Designing a minibinder against a DUF6504 domain-containing protein

The binder covers a patch of strands and an adjoining loop on its target, a DUF6504 domain-containing protein from Actinomycetota. The binder is a helical miniprotein of 92 residues. Nothing here comes from experiment: all structures and outcomes are computed.

Target sequence: MIAVDENVKVLTNRAGEPVRFSWRNGSYQVTSRPERWYSRKSWWLEASRAQRGIGSEVLEVEMWRITASKGISSPSEFELLHSQTNDRWQLVRIFG

Starting binder: SEELKRVIRRFYPEIKEIVREVDEDWIEEVARALERGEELPEEDEEQLEQVGEFIAGLLKDEEDIKKEGASEEELLRVVKEVVLEVILELNQ

The target's strands present K9 to T12, V19 to S22, S27 and Q29, and its loop carries N13 and R14. Every substitution is in the binder, and each variant is built on and compared with the running best, initially the starting design.

Does I18E give the target a stronger partner than the running best?

Prediction: No, a far weaker one. I18, in the binder's first helix, rests against target R20, and with glutamate no reliable bound arrangement emerges. Although glutamate could pair with arginine, this spot probably needs nonpolar packing.

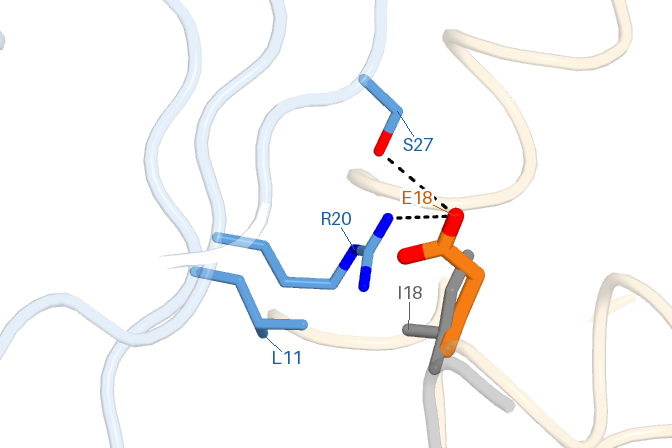
I18E beside target L11, R20 and S27, with the old side chain gray, the new one orange and target residues blue. Here and below, any dashes link polar atoms that lie close in one sampled model; a bond that most other predictions lack is treated as absent in the text.

Does L58P make the binder bind the target better?

Prediction: No, it binds worse. L58, in the third helix, only grazes target S22 and S27. Proline loses that touch, and binder E21 loses its hold on target R20 and Q29, suggesting that proline distorts the helix and shifts the interface.

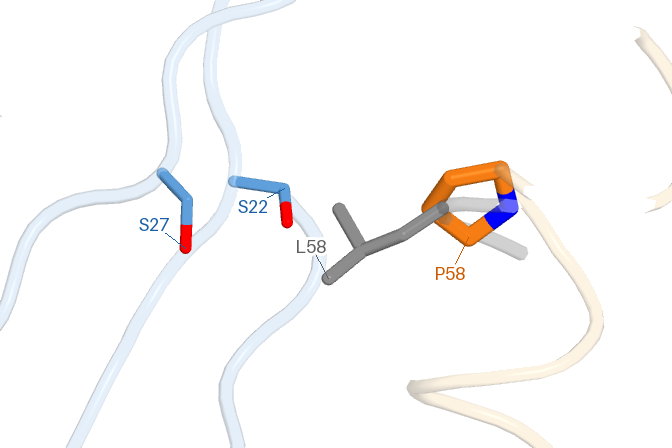
L58P with target S22 and S27.

How do E17Q and R20S together affect complex formation?

Prediction: Complex formation is favored, and this variant becomes the running best. In the first helix, glutamine gives up E17's salt bridge to target R20 and just brushes target R20 and Q29. The binder's own position 20 has no lasting contact before or after. The contacts do not explain the gain, and neither substitution is tested alone.

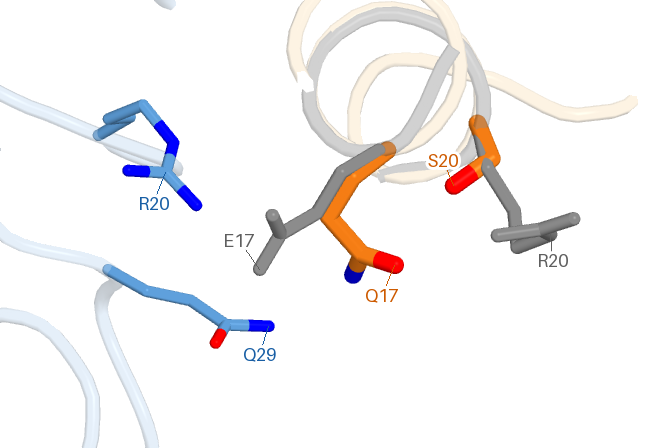
E17Q and R20S with target R20 and Q29.

Is the binder a stronger partner with G57V?

Prediction: No, a roughly equivalent one. Valine in the third helix reaches target K9, where glycine makes no consistent contact. The extra packing apparently adds little, and glycine stays.

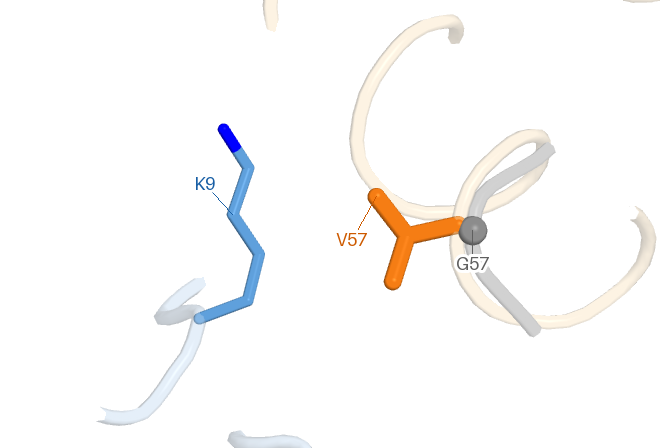
G57V with target K9.

Do E35R and D44N improve binding?

Prediction: Yes, binding goes up, and both are carried forward. Position 35, in the second helix, stays clear of the target. In the third helix, N44 hydrogen-bonds to target R14 in place of the aspartate's salt bridge. Binder D23 gains a salt bridge to that arginine, E43 packs against it, and binder Q47 settles against target N13. The groups around the arginine may fit better, though neither substitution can take sole credit.

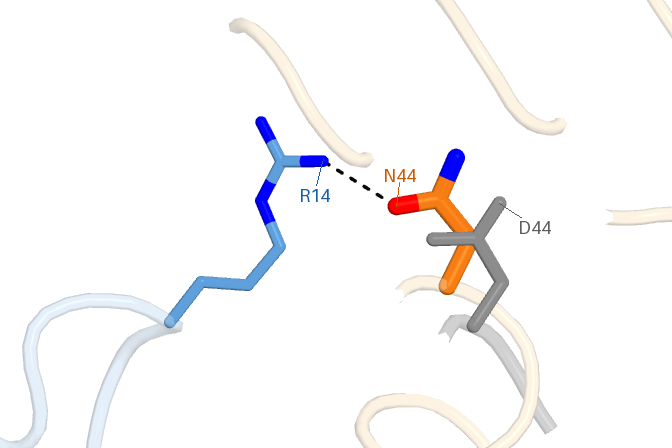
D44N with target R14.

What does E39P do to complex formation?

Prediction: It leaves complex formation essentially unaffected. Neither residue engages the target from this binder loop, which seems to tolerate proline. The running best keeps E39.

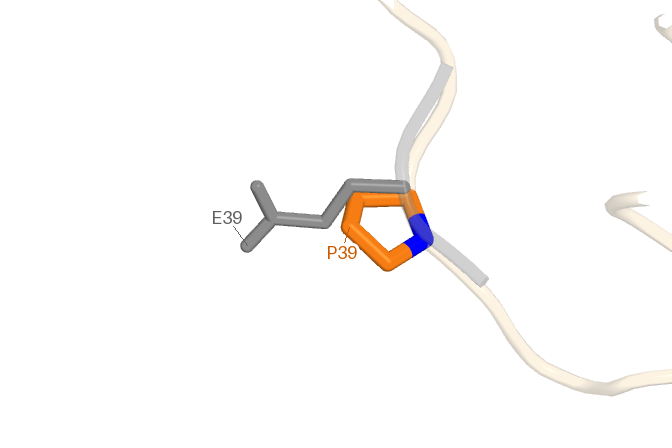
E39P, with no target residue close enough to be drawn.

Do D23T and Q50N give the target a stronger partner?

Prediction: No, a much weaker one. In the loop after the binder's first helix, threonine still touches target N13 but loses the salt bridge and backbone hydrogen bond to target R14. In the third helix, Q50 packs against target L11 and T12 and hydrogen-bonds to T12's side chain and backbone, whereas the shorter asparagine scarcely reaches L11. Either loss could matter.

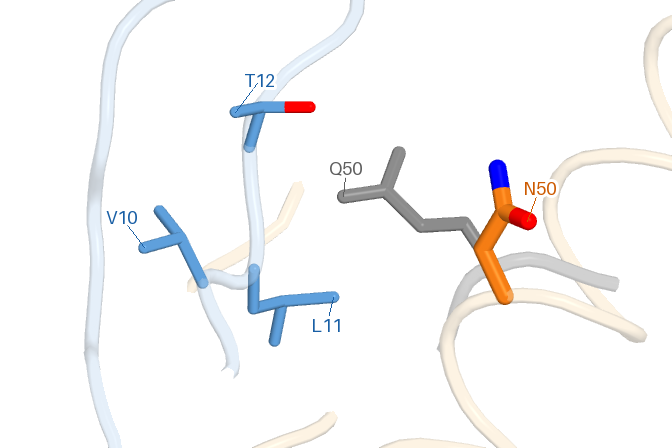
Q50N with target V10, L11 and T12.

Does the binder bind better with Q17T and E29V?

Prediction: No, it binds far worse. Position 17 is marginal with either residue. Valine removes the salt bridge from E29, in the second helix, to target R14, and binder W26 and N44 also let go of that arginine. E29V is the likelier cause, though it is not isolated.

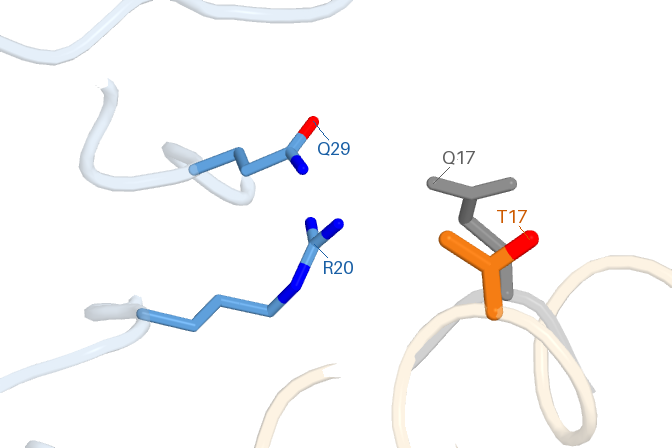
Q17T with target R20 and Q29.

How does D23E affect complex formation?

Prediction: Complex formation is favored, making this the running best. Glutamate keeps the salt bridge and backbone hydrogen bond to target R14 and now packs against that residue instead of target N13. Its extra methylene plausibly gives a better reach, even though binder V22 loses contact with target L11.

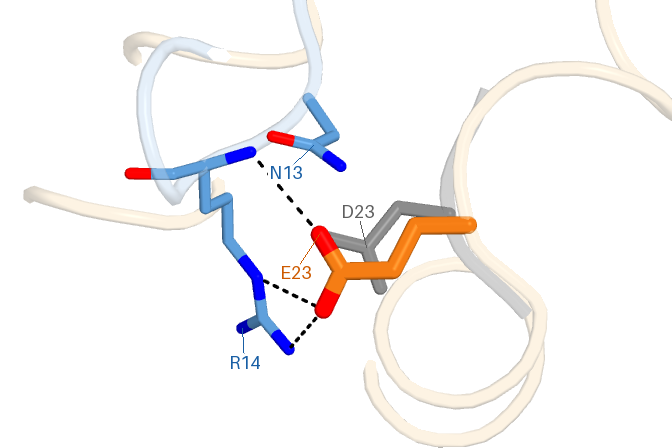
D23E with target N13 and R14.

Do E23D and F54W make a stronger partner than the running best?

Prediction: No, a weaker one. Aspartate keeps the salt bridge to target R14 but loses the packing and backbone hydrogen bond there. Tryptophan, in the third helix, covers the same target residues as F54: K9, V10, L11, R20, F21 and S22. Undoing D23E could explain the decline by itself, so tryptophan's effect is uncertain.

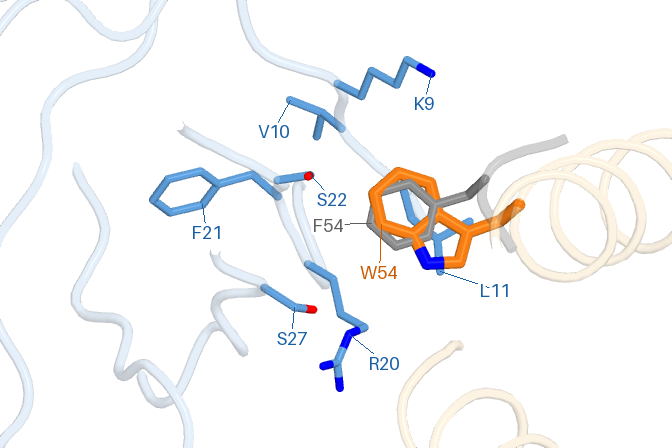
F54W with target K9 to L11, R20 to S22 and S27.

Do E23F and F54Y improve binding?

Prediction: No, it is far worse. F23 has no stable contact with the target, and binder E43 and N44 lose interactions with target R14. Y54 adds hydrogen bonds to target S27 and the backbone of F21 but leaves V10. These new bonds apparently cannot offset the disruption around the arginine.

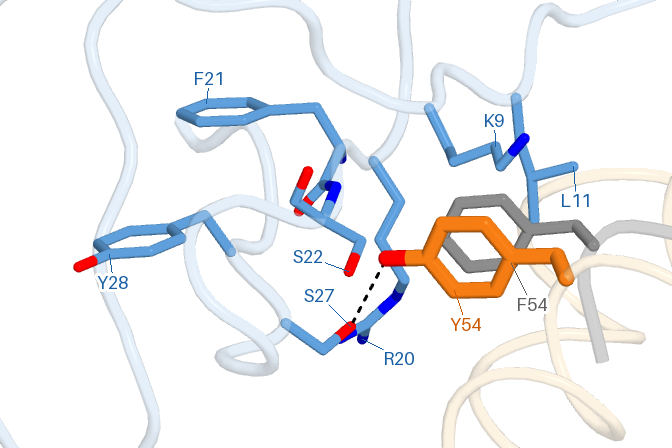
F54Y with target K9, L11, R20 to S22, S27 and Y28.

What is the effect of E29N and E43L on complex formation?

Prediction: Complex formation is strongly disfavored. Both binder glutamates form salt bridges with target R14, and their neutral replacements hardly meet it. Losing charge complementarity is the likely reason, though the share of each is unknown.

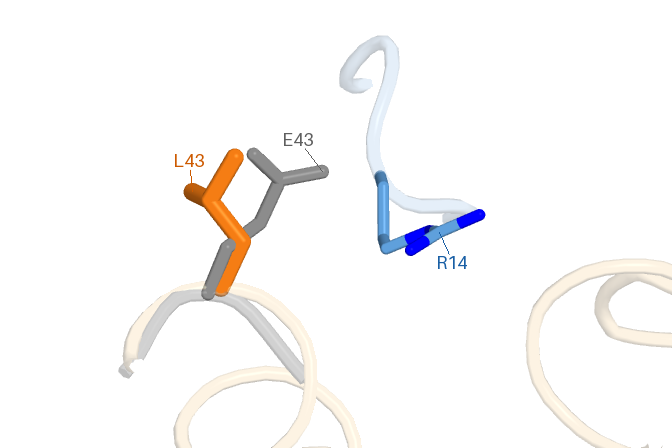
E43L with target R14.

Do E43Y and N44S give the target a stronger partner?

Prediction: No, a far weaker one. Neither new residue holds target R14, so E43's salt bridge and packing disappear along with N44's hydrogen bond. Binder W26 and Q47 also lose contacts with the target loop, suggesting that these interactions support one another.

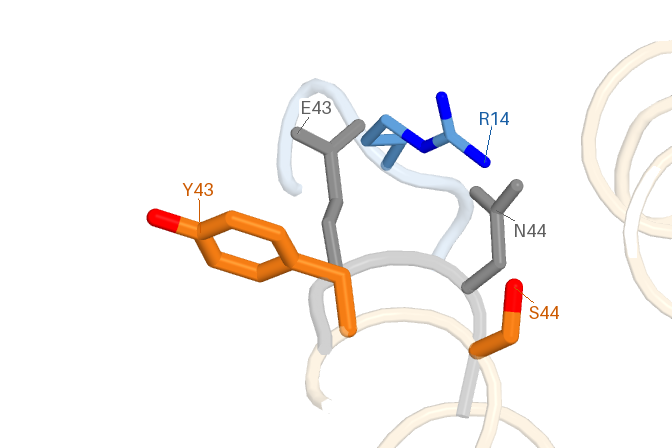
E43Y and N44S with target R14.

Do Q50L and F54A make the binder bind better?

Prediction: No, it binds much worse, and the model finds no dependable placement. Leucine cannot make Q50's hydrogen bonds to target T12, and alanine lacks the ring that spreads over the target's strands. Either change might be responsible.

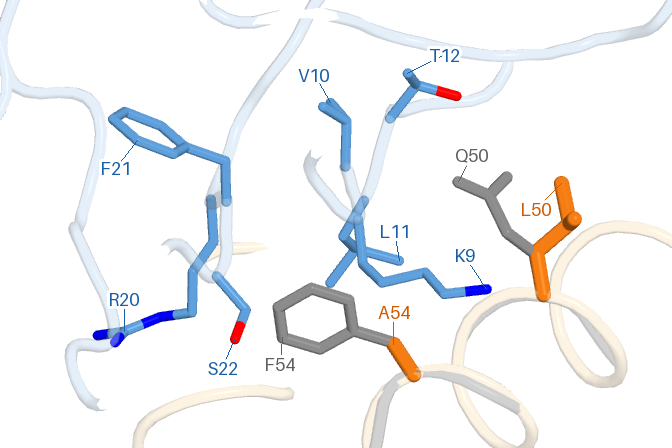
F54A and Q50L laid onto the earlier design's pose, with target K9 to T12 and R20 to S22.

How do E43N and F54Y affect complex formation?

Prediction: Complex formation is disfavored. Asparagine loses E43's salt bridge and only skims target R14. Tyrosine keeps phenylalanine's contacts, this time without added hydrogen bonds. That points toward position 43, although a cost from tyrosine cannot be excluded.

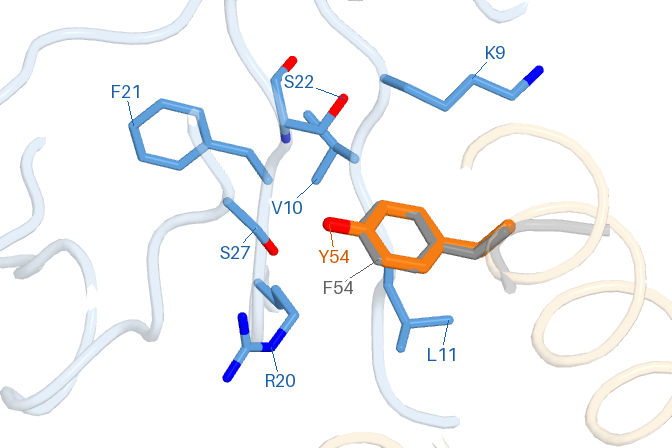
F54Y with target K9 to L11, R20 to S22 and S27.

Does F54L give the target a stronger partner?

Prediction: No, a far weaker one, with no convincing bound pose. Leucine is also hydrophobic, but it probably cannot span the strand surface as a flat ring does. Tryptophan and tyrosine both retain broad packing there, which fits that reading.

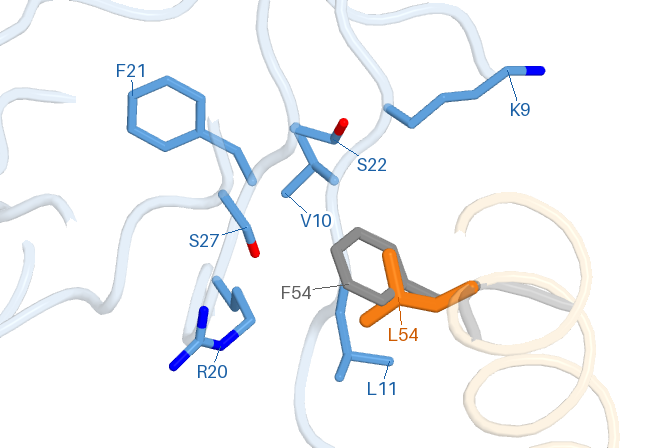
F54L laid onto the earlier design's pose, with target K9 to L11, R20 to S22 and S27.

The best design overall carries E17Q, R20S, D23E, E35R and D44N. It is predicted to bind far better than the starting design, and its interface is modelled with confidence.

Final binder: SEELKRVIRRFYPEIKQIVSEVEEDWIEEVARALRRGEELPEENEEQLEQVGEFIAGLLKDEEDIKKEGASEEELLRVVKEVVLEVILELNQ

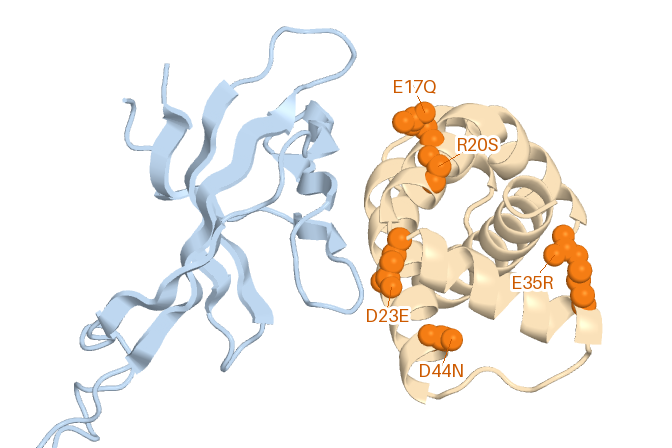
The whole final complex, with the target pale blue, the binder pale orange and side chains that differ from the start as orange spheres.

The predictions favor a binder that surrounds target R14, with glutamates at 23, 29 and 43, a hydrogen-bonding asparagine at 44, and W26 and Q47 packed alongside. At 23, glutamate is preferred to aspartate. Not every salt bridge is needed, since the variants that give them up at 17 and 44 improve.

On the target's strands, the predictions favor an aromatic ring at binder position 54, with phenylalanine the best supported, and a glutamine at 50 long enough to hydrogen-bond to target T12. Binder V51 packs against target L11, nonpolar I18 lies against target R20, and binder E21 engages target R20 and Q29. The changes to avoid are a charge at 18, a smaller nonaromatic residue at 54, proline at 58, and neutral replacements for the glutamates around target R14, although those last are tested only in pairs of substitutions.